The target is ribose-5-phosphate isomerase B.

Target sequence: MKIYLGSDHAGFELKESVKQYLEDKGHEVIDIGAHTNDSQDDYPDFIIPTAEKVAADSSARGIVFGGSGQGEAIAANKVKGVRAALYYGGPTEIVTLSREHNNANILSLGGRFVDPAQAQKIITLWLESQGPTEERHNRRLQKISDYESMR

Starting binder: SAPERLREFLYWSAEQGLSLERNFQFFARWFKRQYGLDDEDEEVQELRVAHRETLAEIRREAAAAQ

Predicted complex (target, then binder):
Amino acid sequence: MKIYLGSDHAGFELKESVKQYLEDKGHEVIDIGAHTNDSQDDYPDFIIPTAEKVAADSSARGIVFGGSGQGEAIAANKVKGVRAALYYGGPTEIVTLSREHNNANILSLGGRFVDPAQAQKIITLWLESQGPTEERHNRRLQKISDYESMR
Amino acid sequence: SAPERLREFLYWSAEQGLSLERNFQFFARWFKRQYGLDDEDEEVQELRVAHRETLAEIRREAAAAQ
Repeated sequence: MKIYLGSDHAGFELKESVKQYLEDKGHEVIDIGAHTNDSQDDYPDFIIPTAEKVAADSSARGIVFGGSGQGEAIAANKVKGVRAALYYGGPTEIVTLSREHNNANILSLGGRFVDPAQAQKIITLWLESQGPTEERHNRRLQKISDYESMR
Repeated sequence: SAPERLREFLYWSAEQGLSLERNFQFFARWFKRQYGLDDEDEEVQELRVAHRETLAEIRREAAAAQ
């Protein structure tokens, strides 16, 4: 699967470990950056281009990394066609639900709260999870798409 | 605890056929960055101990299973 990665300095080390994991599993990984651990960088400079790549490629997914992951999810969701979900700890079912209910094509990970072991397991679960099959989920997602089209 | 988390990660890594040394380095770098630590800190030394002990255990189990 083609997977785009993006992070600022806060998510950098987690991104590097996930990049290696996904490559080892045979995925085509495209690292948008950051490419260095620069404590002065700004996450939108990496997250928005990552989200744009995902939005332009219906067969791809993205994973973005930050401190809490909240700003990254917010920024990614400003790109039309992106459905970014957030995981920073807690029940792993929320990751499955992000696919089954919300058709998430980007996962935002909170690197202050998710260690490399958790990240690899969560990403595996997310990549294996099925998208929506029920009419109610697709209907609700269409309302979001309709709203995006008006802006 | 961080040593317990690392132990789980190394067993997961072995099960997945991943490099144990590389995944230890990723975990250690993440841990040092996350908590503002360096190699001299006791918490980091505890990870190094857990790394060595877990590697030895994994190797013994692999030898016993052949």

Every structure here is a prediction, and every effect on binding is computed rather than measured.

## Valine in the loop

What does L18V do in the binder's loop? It makes the modelled interaction stronger, and this becomes the best design so far. Leucine rests against the target's Y21 and D24, while valine in this model meets only Y21. Elsewhere, the binder's N23 gains a hydrogen bond to target Q120, and its F26 reaches target P116. The shorter side chain may let the helices settle closer.

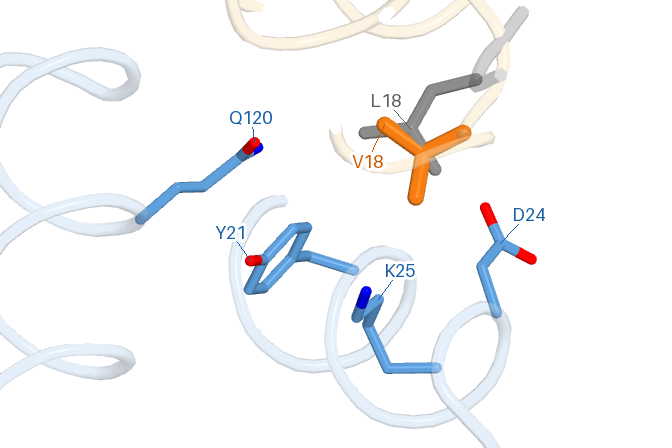
L18V near target Y21, D24, K25 and Q120, with the old side chain gray, the new one orange and target residues blue. Dashes in these pictures mark polar contacts in a single prediction; the text goes by what most predictions agree on, which may be fewer bonds.

## Phenylalanine at 16

How does Q16F fare in the first helix? The modelled interaction becomes much weaker, and the binder has no reliable placement. Glutamine lies against the target's Y21 and hydrogen-bonds to its K25. A phenyl ring cannot make that side-chain bond and may also crowd the site. Q16 stays.

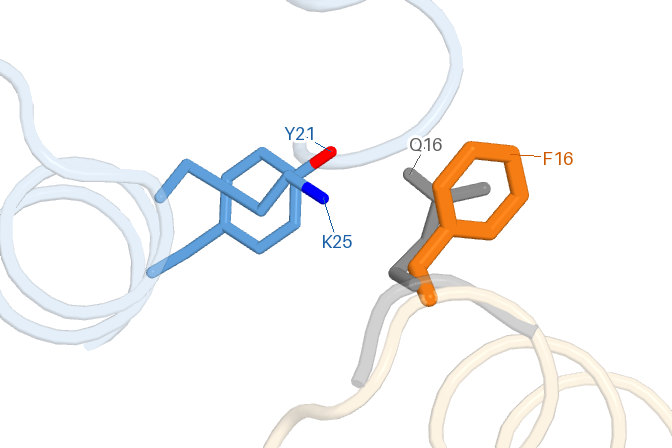
Q16F with target Y21 and K25.

## Lysine at 22

What happens with R22K in the second helix? The modelled interaction is essentially unchanged, so arginine remains. Lysine keeps the contact with target Q20 but loses the salt bridge to target D24, suggesting that this bridge contributes little.

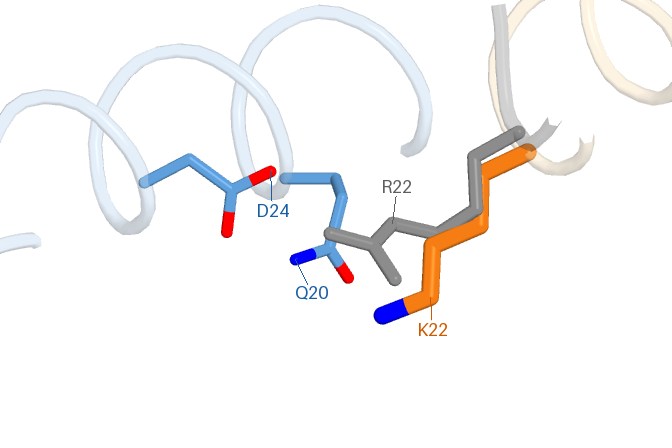
R22K with target Q20 and D24.

## Positions 5 and 9

What about R5H and F9E together? They greatly weaken the modelled interaction and are discarded. In the first helix, R5 forms a salt bridge with target D115, and F9 covers target P116, A117 and Q120. The variant has no dependable pose. Losing the positive charge or putting an acid on a largely nonpolar patch could each be responsible.

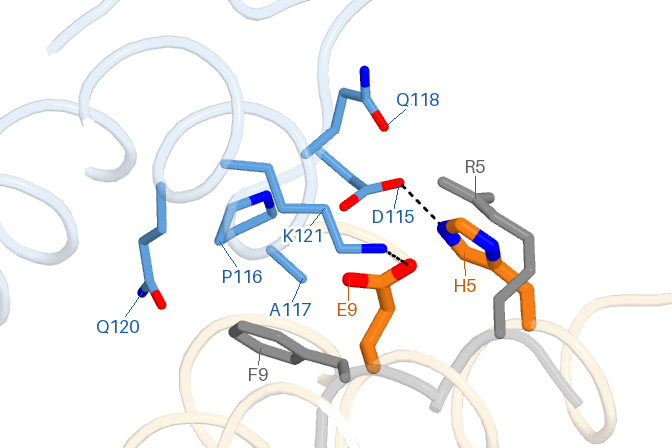
R5H and F9E with target D115, P116, A117, Q118, Q120 and K121.

## Positions 27 and 30

How does the second helix take F27M and W30H? The modelled interaction is far weaker, so neither is kept. W30 sits against the target's D115 and P116, which F27 only grazes. The smaller, more polar histidine may cover that proline poorly, but the new pose is uncertain and the two mutations cannot be judged separately.

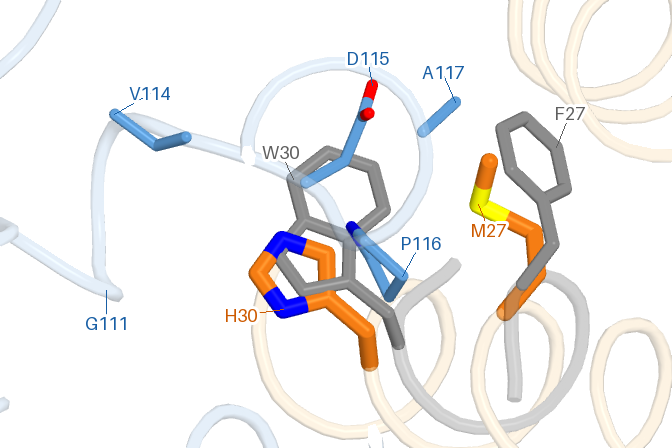
F27M and W30H with target G111, V114, D115, P116 and A117.

## Glutamine at 22

What does R22Q do? It leaves the modelled interaction about level, and R22 stays. Like lysine, glutamine keeps the contact with target Q20 without the bridge to target D24. A positive charge seems optional here.

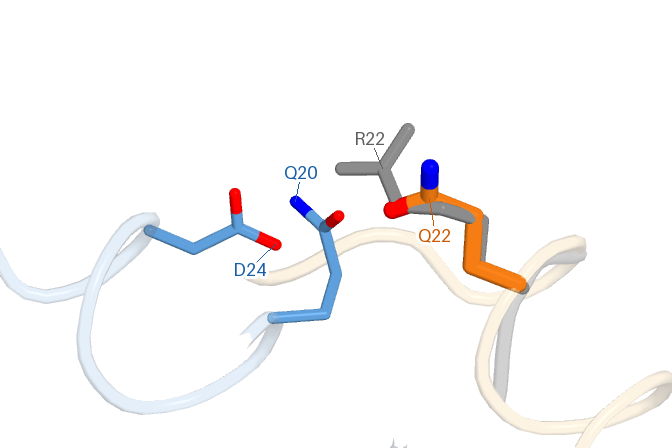
R22Q with target Q20 and D24.

## Isoleucine at 26

How does F26I fare in the second helix? The modelled interaction gets stronger, giving a new best design so far. Phenylalanine spreads across target E16, S17, Q20 and P116; isoleucine meets just S17 and P116. The binder's F9 also loses target P116, and its Q34 loses a hydrogen bond to the backbone of target R112. These losses do not explain the gain, though a compact side chain may fit more comfortably.

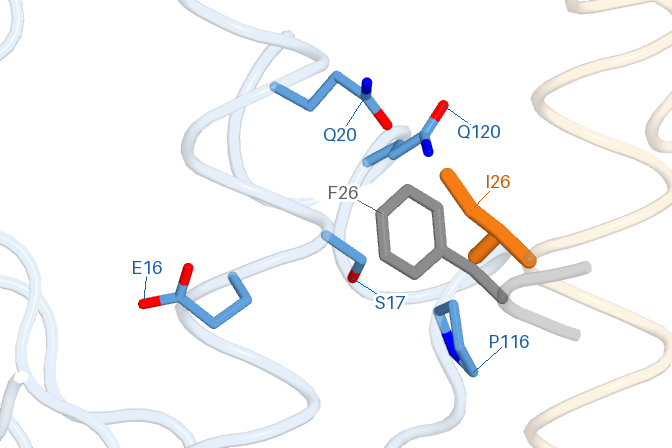
F26I with target E16, S17, Q20, P116 and Q120.

## Isoleucine in the loop

What follows from V18I? The modelled interaction weakens sharply, and valine is retained. In the best design so far, V18 nestles against target Y21, D24 and K25, whereas isoleucine touches only Y21. Since leucine also does worse than valine, one extra carbon is probably too much for this space.

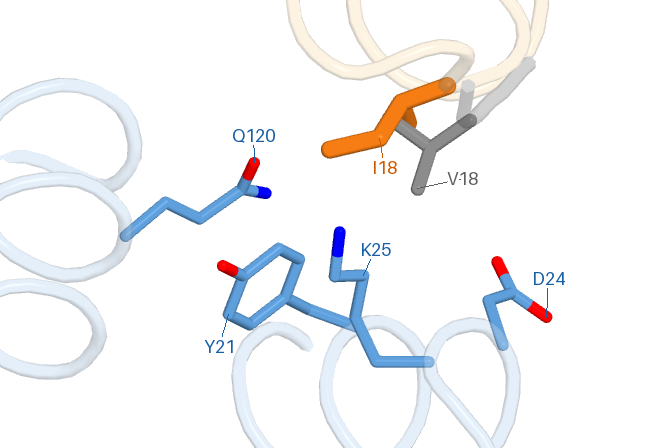
V18I with target Y21, D24, K25 and Q120.

## Positions 9 and 23

What do F9L and N23Q do together? They strengthen the modelled interaction, and both join the best design so far. Leucine keeps phenylalanine's contact with target A117 but gives up Q120, while the binder's Q23 preserves asparagine's hydrogen bond to that same Q120. The binder's E8 now meets target K121, and its W12 gains contact with target T124 and a hydrogen bond to target Y21, although its I26 leaves target P116. The first helix may be seated better, but neither mutation can be credited alone.

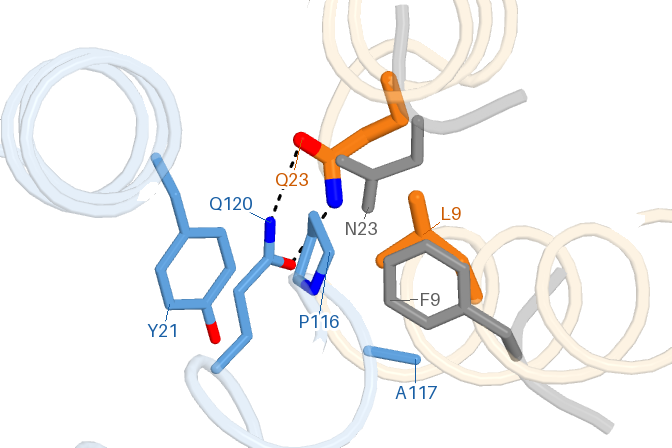
F9L and N23Q with target Y21, P116, A117 and Q120.

## Phenylalanine at 29

How does R29F play out in the second helix? A much weaker modelled interaction results, with no trustworthy pose, so R29 stays. Arginine forms a salt bridge with target E13. Phenylalanine offers that acid neither a charge nor a hydrogen bond, which likely explains the loss.

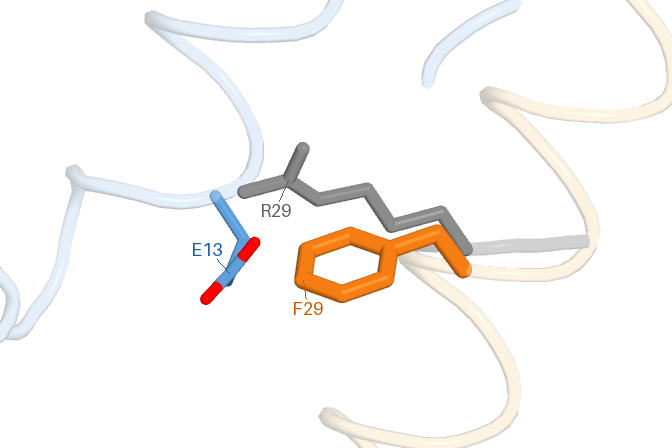
R29F with target E13.

## Glutamine at 9

What is the effect of L9Q? The modelled interaction gets far weaker, and leucine remains. L9 lies against the methyl group of target A117. The variant cannot be placed reliably, but a polar amide is plausibly a poor partner for that nonpolar surface.

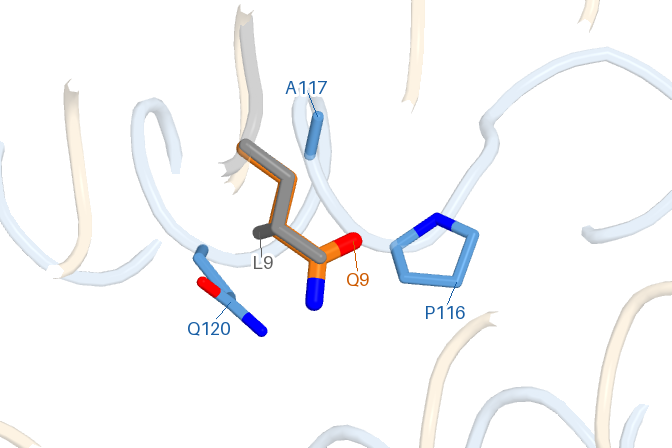
L9Q with target P116, A117 and Q120.

## Positions 9 and 29

What about L9K with R29F? The pair leaves the modelled interaction much weaker and the pose uncertain, and is dropped. It replaces the leucine on target A117 with a charged residue and removes the bridge to target E13. R29F is already very damaging alone, so this trial says little about lysine itself.

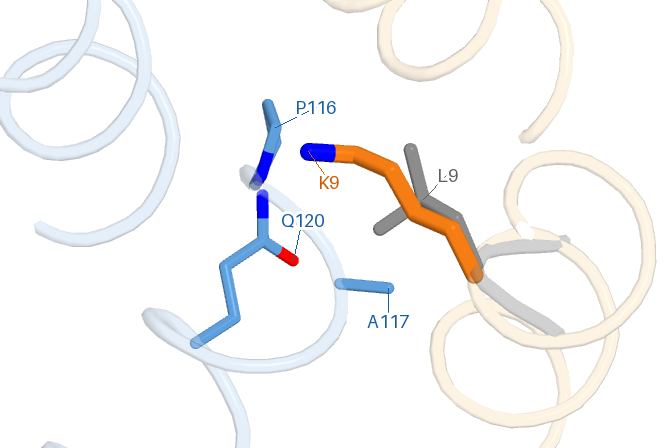
L9K, laid onto the earlier design's pose, with target P116, A117 and Q120.

## Asparagine at 12

How does W12N fare in the first helix? It weakens the modelled interaction greatly and is not kept. Tryptophan spans target Q120, K121 and T124 and hydrogen-bonds to target Y21. Asparagine touches K121 and bonds to Q120 but loses the other two. New contacts from the binder's E8 to target A117, and from its L9 to target P116 and Q120, apparently cannot replace the broad ring.

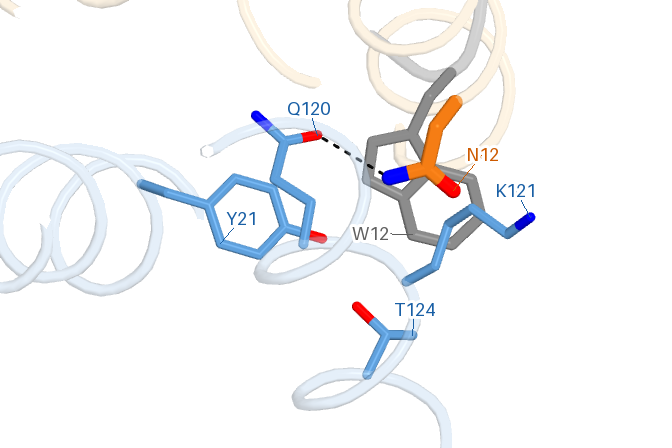
W12N with target Y21, Q120, K121 and T124.

## Valine at 12

And W12V? Again the modelled interaction is far weaker, this time without a credible pose, so W12 stays. Valine is nonpolar, but it can neither hydrogen-bond to target Y21 nor match tryptophan's reach. Together, the two substitutions suggest that size matters here.

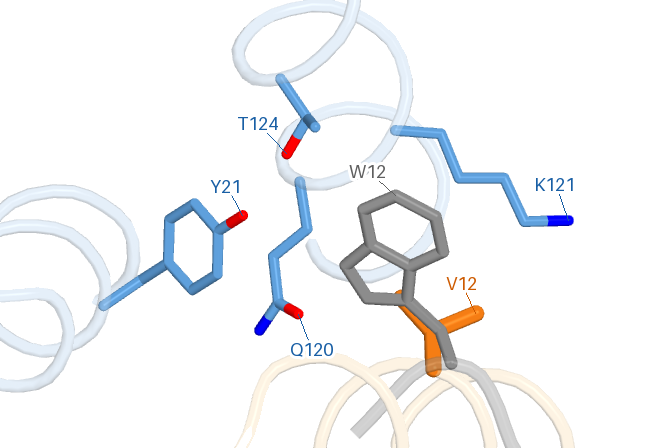
W12V with target Y21, Q120, K121 and T124.

## Positions 5 and 18

What happens with R5N and V18W? The modelled interaction becomes much weaker, no clear pose emerges, and both are discarded. Asparagine cannot form the salt bridge to target D115, and tryptophan is far bulkier than the valine beside target Y21, D24 and K25. Crowding would fit the earlier loop trials, but either mutation could be responsible.

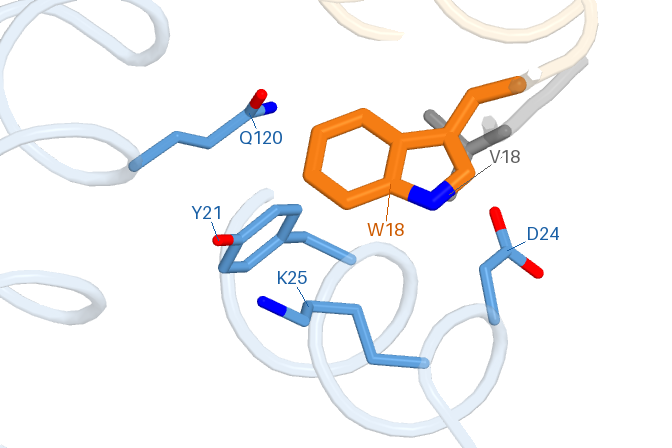
V18W with target Y21, D24, K25 and Q120.

## Positions 20 and 22

How do L20P and R22K fare in the second helix? The modelled interaction gets weaker, so neither is carried forward. Binder position 20 has no consistent target contact as leucine or proline. Lysine keeps the bridge to target D24 this time but loses arginine's packing against D24 and target Q20. Because R22K alone was neutral in an earlier design, proline is the likelier cause, perhaps by distorting the helix.

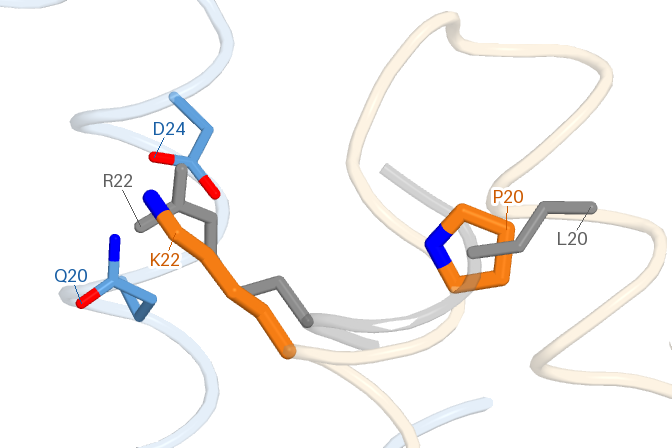
L20P and R22K with target Q20 and D24.

## Glutamate at 16

What does Q16E do? The modelled interaction holds steady, and glutamine stays. The hydrogen bond to target K25 becomes a salt bridge, while the binder's W12 loses its bond to target Y21 and its V18 loses contact with target D24. These changes may cancel out.

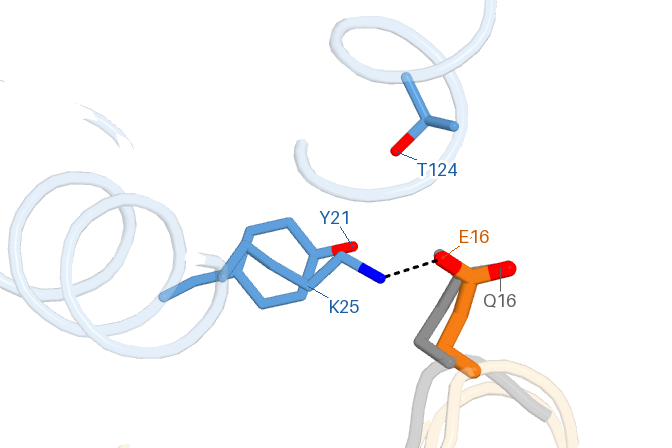
Q16E with target Y21, K25 and T124.

## What this target wants

The best design overall carries F9L, L18V, N23Q and F26I. Its modelled interaction is much stronger than the starting binder's, and its interface is predicted with confidence.

Final binder: SAPERLRELLYWSAEQGVSLERQFQIFARWFKRQYGLDDEDEEVQELRVAHRETLAEIRREAAAAQ

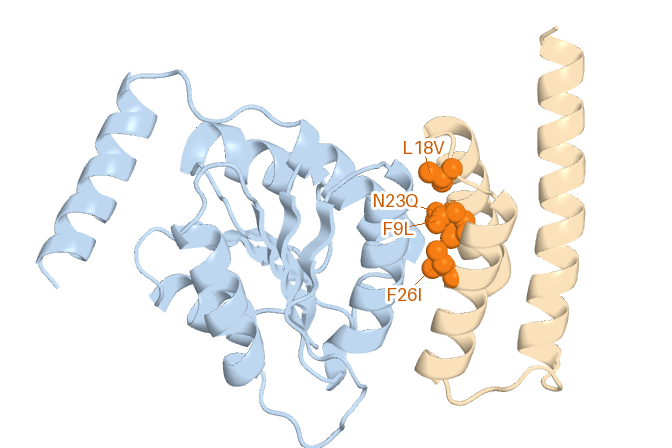
The final complex, with the target pale blue, the binder pale orange and side chains that differ from the start as orange spheres.

The predictions favor a broad tryptophan at binder position 12, against target Y21, Q120, K121 and T124, and a nonpolar residue such as leucine at 9, over target A117. They prefer compact branched side chains elsewhere: valine at 18 beside target Y21, and isoleucine at 26 against target S17 and Q20.

Among polar contacts, they favor arginine at 29 for target E13 and glutamine or glutamate at 16 for target K25. Position 22 accepts arginine, lysine or glutamine. The binder's R5 at target D115, Q23 at target Q120, and F27 and W30 at target P116 look worth keeping, though each was changed only in a pair.

The predictions argue against small residues at 12, polar ones at 9, anything larger than valine at 18, phenylalanine at 16 or 29, and probably proline at 20.